The surface that the binder covers is a mostly helical patch of a DUF6471 domain-containing protein from Chitinibacteraceae, where lysines lie beside tyrosines and other hydrophobic side chains. The structures, and every verdict on whether a change helps, harms or preserves binding, are computed rather than measured.

Target sequence: MEEPQESVNNEKKKQRQIAEDWEQHAKRILKAELVLSGMTYQVLANKLADMGIKDSPTAIANRISRGKFSFAFFLQCMAAMEVAEIQLKENRLSGPYSALSGLR

Starting binder, a 91-residue minibinder: MKEEDLDKKKGGLMEKLPKIKKAKKKDIEEIEKLIEEAEKLIKELKEKAEEEEEEDDEEEEEEIEFLEAMIEDAEDHKKLLEMILEAVEAQ

The two are predicted to dock like this:
């Protein structure tokens, strides 16, 4: 009979893949707003600094790209871009962006 | 060109997107021009990333990641323009 350890490792691998998928989803939501805003990372960094986040444009861009940012950071970015609402429908379909694989 | 200048060029290109969302057949030439500008920016970003790979320091890796993030942004923008163009041509 095979060891329970191999079954546990397969479950851990599956959970990691699920987490990575959701991290990519979070990234796509934030990037969609950023692309639509046309805001540079320098301007975003300046606005986040006014909110107490003192990171370089490079560090901010890289944090966003990794998708592992906190929800608080996400909200600060929405505030910086003056986004009042976003749609979190499962299919992520809205207007002309419905075919863009996760862009709003 | 420095990464900061490329970030600024990217922002300038992306600002034009709201005007194109309601594009008509008369706008096809402008949309095609914007796609070409996006392709030029992507090429510039990739060339800068290759230049950074030739340097051997820790700051290099952070700058390459930054450039790759901007490449992804520019490619997403280009994809959106291409979808708009296709929709307009089908009108």
């Amino acid at each position: 009979m095979e060891e329970p350890q191999e079954s546990v490792n397969n479950e851990k691998k599956k959970q990691r893949q699920i987490a990575e998928d959701w991290e990519q989803h979070a990234k796509r939501i934030l990037k969609a707003e950023l692309v639509l805003s046309g805001m540079t990372y320098q301007v975003l960094a300046n606005k986040l600094a006014d909110m107490g986040i003192k990171d370089s444009p490079t560090a901010i861009a890289n944090r966003i790209s990794r998708g592992k940012f906190s929800f608080a950071f996400f909200l600060q970015c929405m505030a910086a871009m003056e986004v009042a609402e976003i749609q979190l429908k499962e299919n992520r379909l809205s207007g002309p962006y419905s075919a863009l694989s996760g862009l709003r | 060109m420095k990464e900061e200048d490329l970030d600024k060029k990217k922002g300038g290109l992306m600002e034009k997107l709201p005007k194109i969302k309601k594009a008509k057949k008369k706008d096809i030439e402008e949309i095609e021009k914007l796609i070409e500008e996006a392709e030029k920016l992507i090429k510039e970003l990739k060339e800068k990333a290759e230049e950074e790979e030739e340097e051997d320091d820790e700051e290099e890796e952070e700058e390459i990641e930054f450039l790759e993030a901007m490449i992804e942004d520019a490619e997403d923008h280009k994809k959106l323009l291409e979808m708009i163009l296709e929709a307009v041509e089908a009108q």

The binder meets the target mainly through helices 1 and 3. Substitutions always refer to the binder, and each mutant is made from and compared with the template, the best design so far.

## Mutant 1

Q: Would E65L+A69S be a predicted gain or loss for binding?

A: A gain. In helix 3, S69 keeps alanine's backbone hydrogen bond to target K31 and adds side-chain bonds to target K31 and Y41. L65 still rests against target N62, while the salt bridge to target R66 passes to binder E62. The new hydroxyl may help, though neither substitution is tested alone here. This becomes the template.

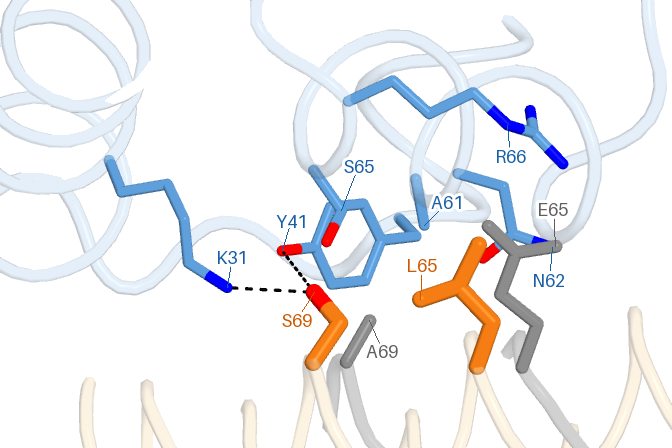
E65L+A69S near target K31, Y41, N62 and R66, with old side chains gray, new ones orange and target residues blue. In every panel, a dashed line is a polar contact in that particular model; some don't hold up in repeat predictions, and the text doesn't count them.

## Mutant 2

Q: With H77A+L80I+M83K, does the modelled binder become less sticky?

A: Yes, it is predicted to be less sticky. Along helix 3, A77 loses histidine's faint touch on target V35, I80 keeps target Y97 and adds L100, and position 83 still has no steady partner. Binder L17 leaves target L36. These shifts do not clearly explain the loss, and the template stays.

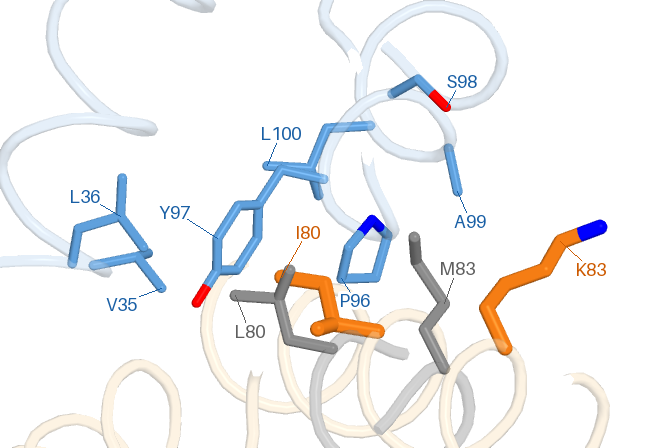
L80I+M83K near target V35, Y97 and L100.

## Mutant 3

Q: Is E15Q+E62S+M83K predicted to bind less well than the template?

A: No; better binding is predicted. Q15, in helix 1, turns a glancing contact with target G38 into packing and a hydrogen bond to its backbone. S62 keeps its bonds to target N62 but gives up the bridge to R66. This time K83 bonds to the backbone of target L93 and G95, so its contacts seem to depend on context. Credit cannot be divided, and all three carry forward.

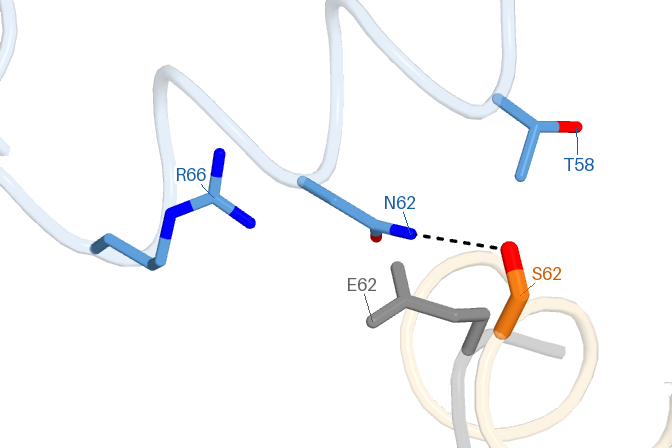
E62S near target T58, N62 and R66.

## Mutant 4

Q: What happens to predicted affinity when K21R+S62G is introduced?

A: It falls. K21, in a binder loop, hydrogen-bonds with target Y97 and L103 and lies against R104; arginine retains only packing on L103. G62 loses serine's bonds to target N62. Either loss could matter, and neither substitution is kept.

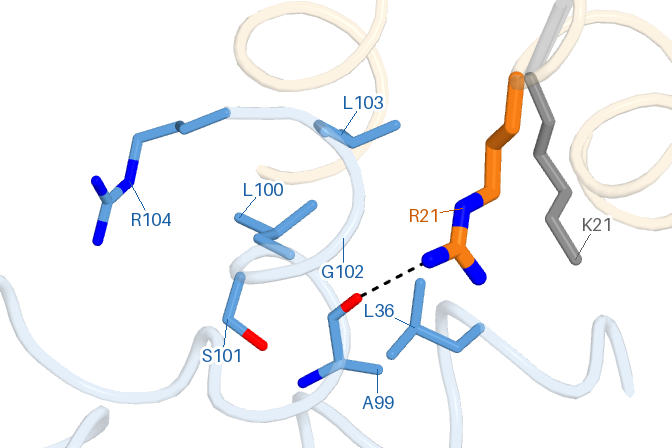
K21R near target L100, L103 and R104.

## Mutant 5

Q: How should D73S rank against the template in computed binding?

A: Far below it. D73, in helix 3, forms a salt bridge with target K31, hydrogen-bonds to Y41 and packs against V35 and Y41. The mutant cannot be placed reliably on the target, probably because serine lacks both the charge and the reach.

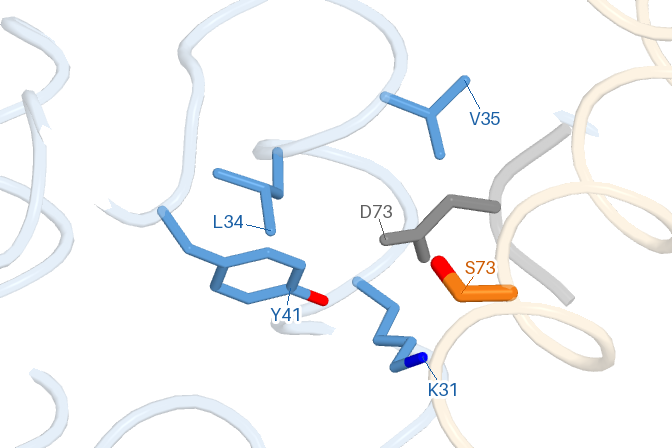
D73S, overlaid on the template's pose, near target K31, V35 and Y41.

## Mutant 6

Q: Is K22R+S69A+E72N expected to be a gain or a loss?

A: A large loss, with no dependable binding position. Loop residue K22 only grazes target Y97. S69A removes the hydroxyl that bonds to target K31 and Y41, and E72N removes the charge that pairs with target K27 and K31. The starting design docks with A69, making E72N the stronger suspect.

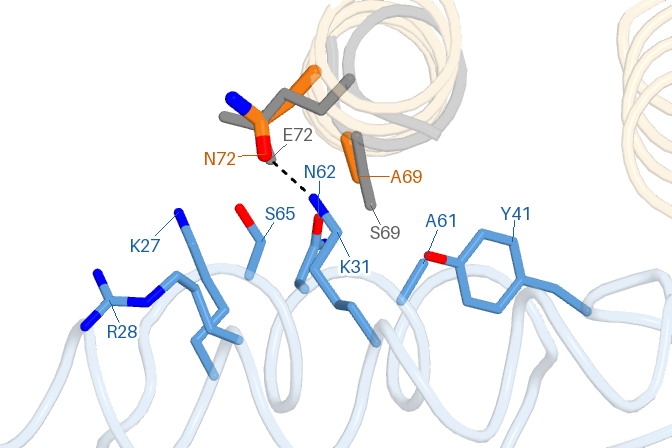
S69A+E72N near target K27, K31 and Y41.

## Mutant 7

Q: Does P18E+F66L+E72Q make the binder less sticky in the model?

A: Yes, much less, and its placement becomes uncertain. Loop residue P18 barely reaches target R104, but the F66 ring in helix 3 lies against target Y41, T58 and A61. Leucine may fill that space poorly, while glutamine cannot form E72's salt bridges.

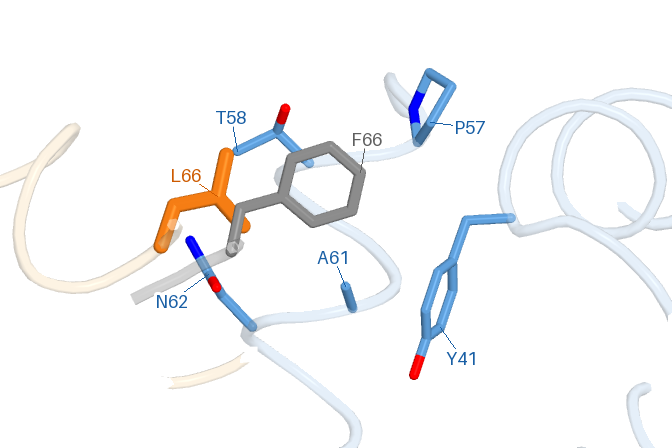
F66L, overlaid on the template's pose, near target Y41, T58 and A61.

## Mutant 8

Q: Is weaker binding predicted for E72Y+L80M?

A: Yes, far weaker binding is predicted, with no convincing complex. Tyrosine offers target K27 and K31 no negative charge, and methionine replaces a leucine that rests on target L100. Lost charge pairing is a plausible cause, though not isolated here.

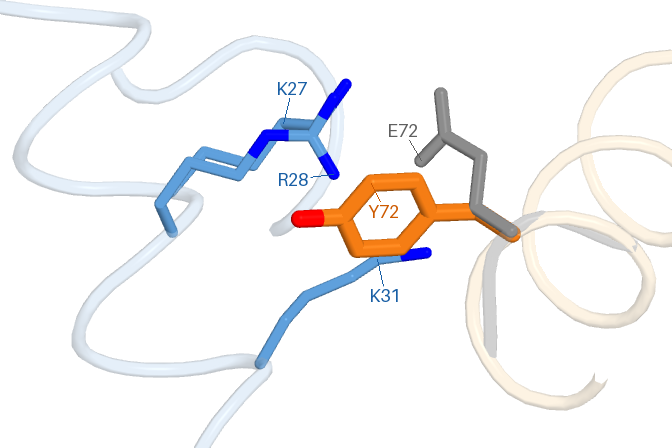
E72Y, overlaid on the template's pose, near target K27, R28 and K31.

## Mutant 9

Q: What does H77L do to computed affinity?

A: It holds about steady. Histidine and leucine both just brush target V35, suggesting that this helix 3 position contributes little. Binder D76 gains a salt bridge to target R28 without evident benefit, and the template keeps H77.

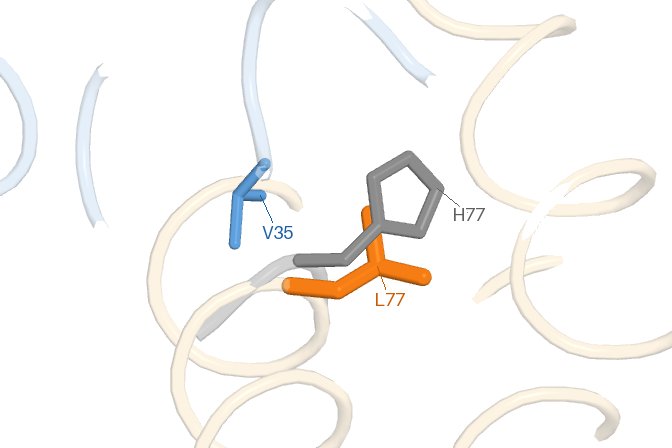
H77L near target V35.

## Mutant 10

Q: Where should L17F+F66V+D73W rank in predicted binding?

A: Far below the template, and it finds no reliable position. Loop residue L17 has no steady target partner. Valine shrinks the side chain covering target Y41, T58 and A61, while tryptophan puts uncharged bulk where D73 pairs with target K31. Both could disrupt the fit.

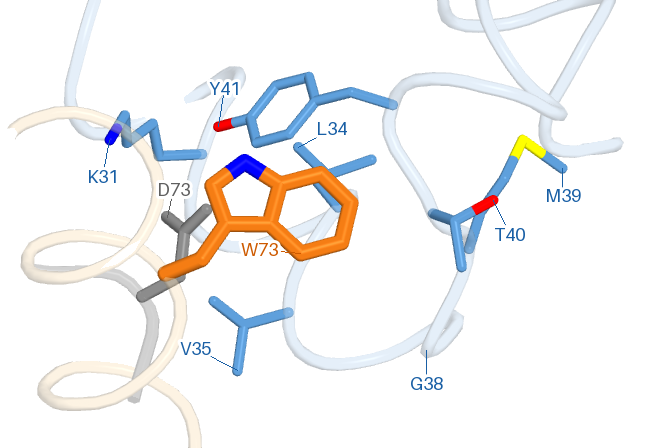
D73W, overlaid on the template's pose, near target K31, V35 and Y41.

## Mutant 11

Q: Would G11S+K83A be a modelled gain or loss?

A: A large loss. S11, in helix 1, adds a bond to the backbone of target G38 and packs against T40, where glycine hardly touches. A83 meets target P96 but cannot make lysine's bonds to L93 and G95. Binder K10 also leaves target Y41, and binder S62 loses its backbone bond to target N62. The new contacts apparently fail to compensate.

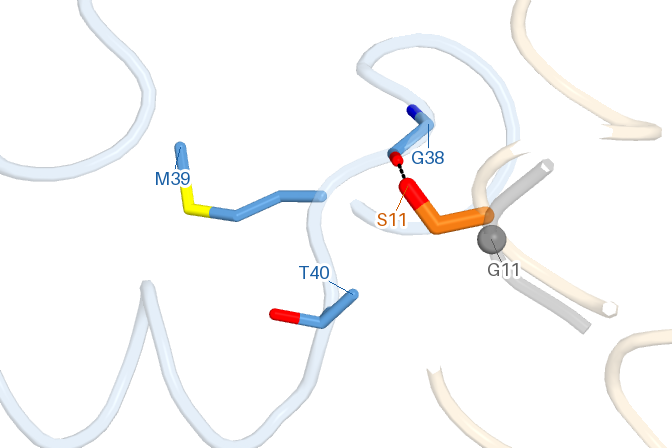
G11S near target G38, M39 and T40.

## Mutant 12

Q: With E72Q, is the binder predicted to be less sticky?

A: Yes, far less, with no trustworthy docking. Glutamine has nearly glutamate's shape but no charge, so the salt bridges to target K27 and K31 appear essential. That could also account for the earlier mutants carrying N72, Q72 or Y72.

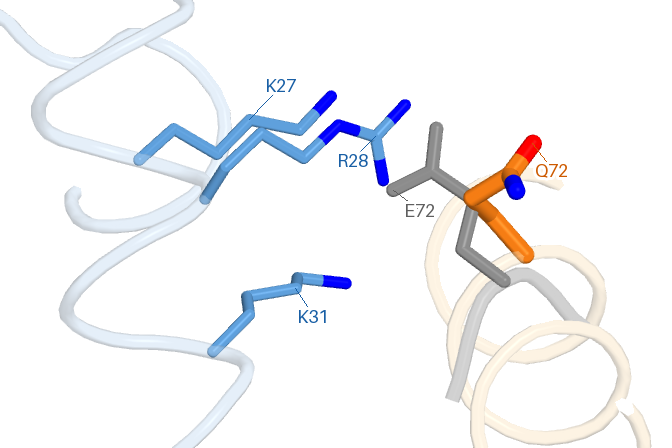
E72Q, overlaid on the template's pose, near target K27, R28 and K31.

## Mutant 13

Q: Is K21E predicted to bind less well?

A: Yes, much weaker binding is predicted, and no clear arrangement emerges. K21 contacts target Y97, L103 and R104 at the end of that chain. Glutamate is shorter and oppositely charged, but arginine also appears in a poorer mutant, so lysine's particular fit may matter beyond charge.

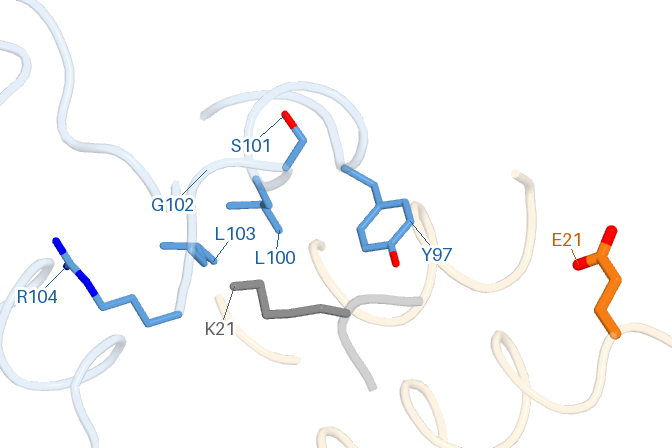
K21E, overlaid on the template's pose, near target Y97, L103 and R104.

## Mutant 14

Q: How does predicted affinity respond to L17Q+F66M+L80F?

A: It falls sharply, leaving the complex poorly defined. Position 17 has no steady contact to lose, methionine removes the ring beside target Y41, and phenylalanine adds bulk near target L100. Leucine, valine and methionine at 66 all fare badly, but always alongside other substitutions.

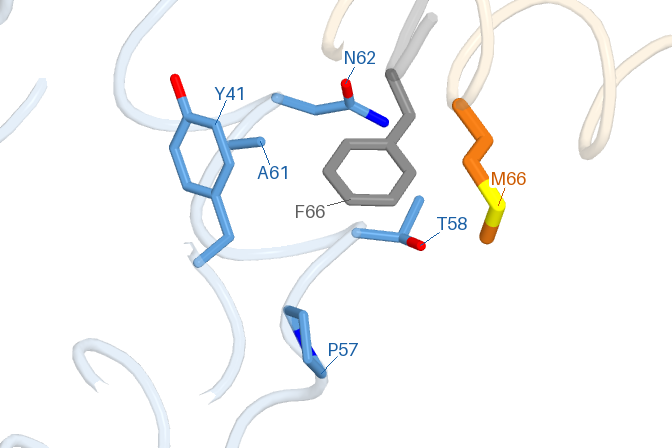
F66M, overlaid on the template's pose, near target Y41, T58 and A61.

## Mutant 15

Q: How should M70Y rank in modelled binding?

A: Far below the template, without a credible binding position. M70, in helix 3, lies against target Y41. A flexible methionine can adapt to that ring, whereas a rigid, larger tyrosine may crowd it.

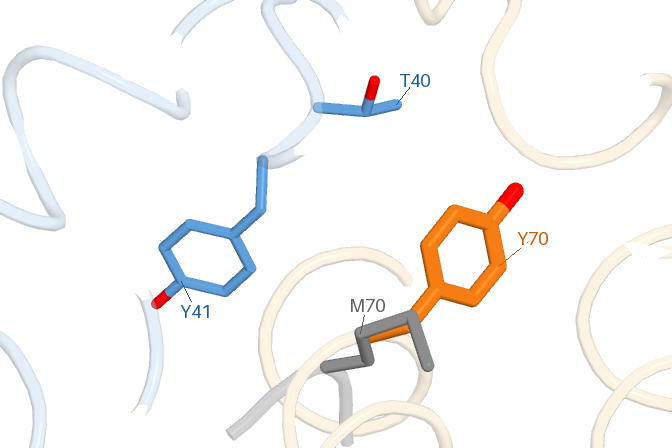
M70Y near target T40 and Y41.

## Mutant 16

Q: Would L65G be a computed gain or loss?

A: A gain. Leucine and glycine both barely reach target N62, and binder S62 loses its side-chain bond to that residue, so the contacts do not explain the improvement. This becomes the template.

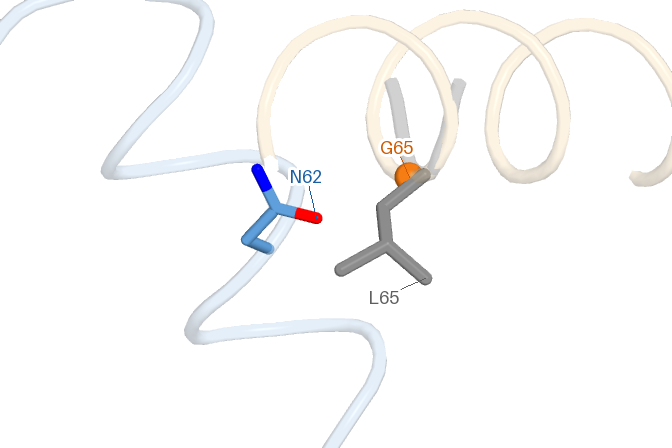
L65G near target N62.

## Mutant 17

Q: Is the binder expected to be less sticky with K2T+P18V?

A: Yes, much less, and its position is unresolved. Neither loop residue has a steady target contact in the template, so the interface offers no explanation. Losing proline might alter the loop leading to binder K21.

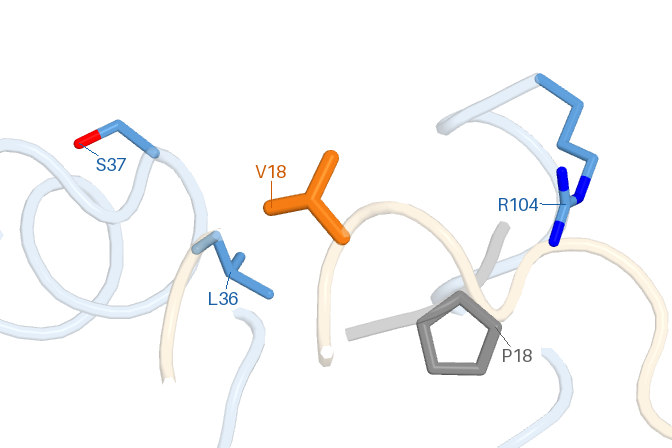
P18V, overlaid on the template's pose, near target L36, S37 and R104.

## Mutant 18

Q: Is M14F+D27S predicted to bind less well than the template?

A: Yes, far weaker binding is predicted, with no settled docking. M14, in helix 1, rests on target V35, while D27, in helix 2, has no lasting target contact. Phenylalanine may be too bulky here, although an indirect effect of D27S remains possible.

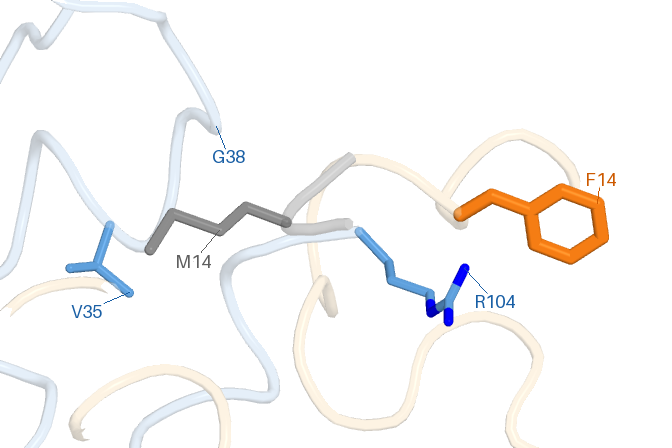
M14F, overlaid on the template's pose, near target V35, G38 and R104.

## What this target wants

The best design is mutant 16, which differs from the start by E15Q+E62S+E65G+A69S+M83K. Its predicted binding is far better, and its interface is modelled with confidence.

Final binder: MKEEDLDKKKGGLMQKLPKIKKAKKKDIEEIEKLIEEAEKLIKELKEKAEEEEEEDDEEEESEIGFLESMIEDAEDHKKLLEKILEAVEAQ

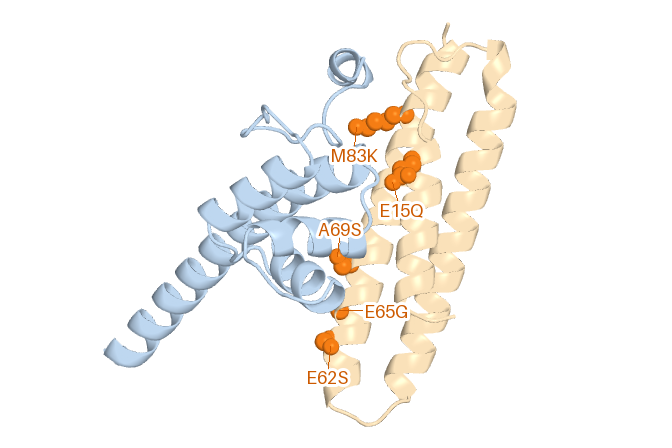
The final complex, with the target pale blue, the binder pale orange and side chains that differ from the start as orange spheres.

The predictions favor acidic side chains at binder positions 72 and 73, facing target K27 and K31. Around target Y41 they favor a small hydroxyl at binder 69, flexible methionine at 70 and, less certainly, phenylalanine at 66. Binder D7 and K10 also meet this tyrosine but go untested.

At the edges, the favored binder has M14 against target V35, Q15 bonding to G38, K21 bonding to Y97, L80 against L93 and L100, and K83 reaching the backbone of L93 and G95. Binder position 65 does best as glycine, and 77 accepts histidine or leucine.

The predictions argue most clearly against neutralizing binder E72 or D73, making K21 acidic, or putting tyrosine at 70. Replacing binder M14, P18, F66 or K83 also looks risky, though that evidence comes only from combined substitutions.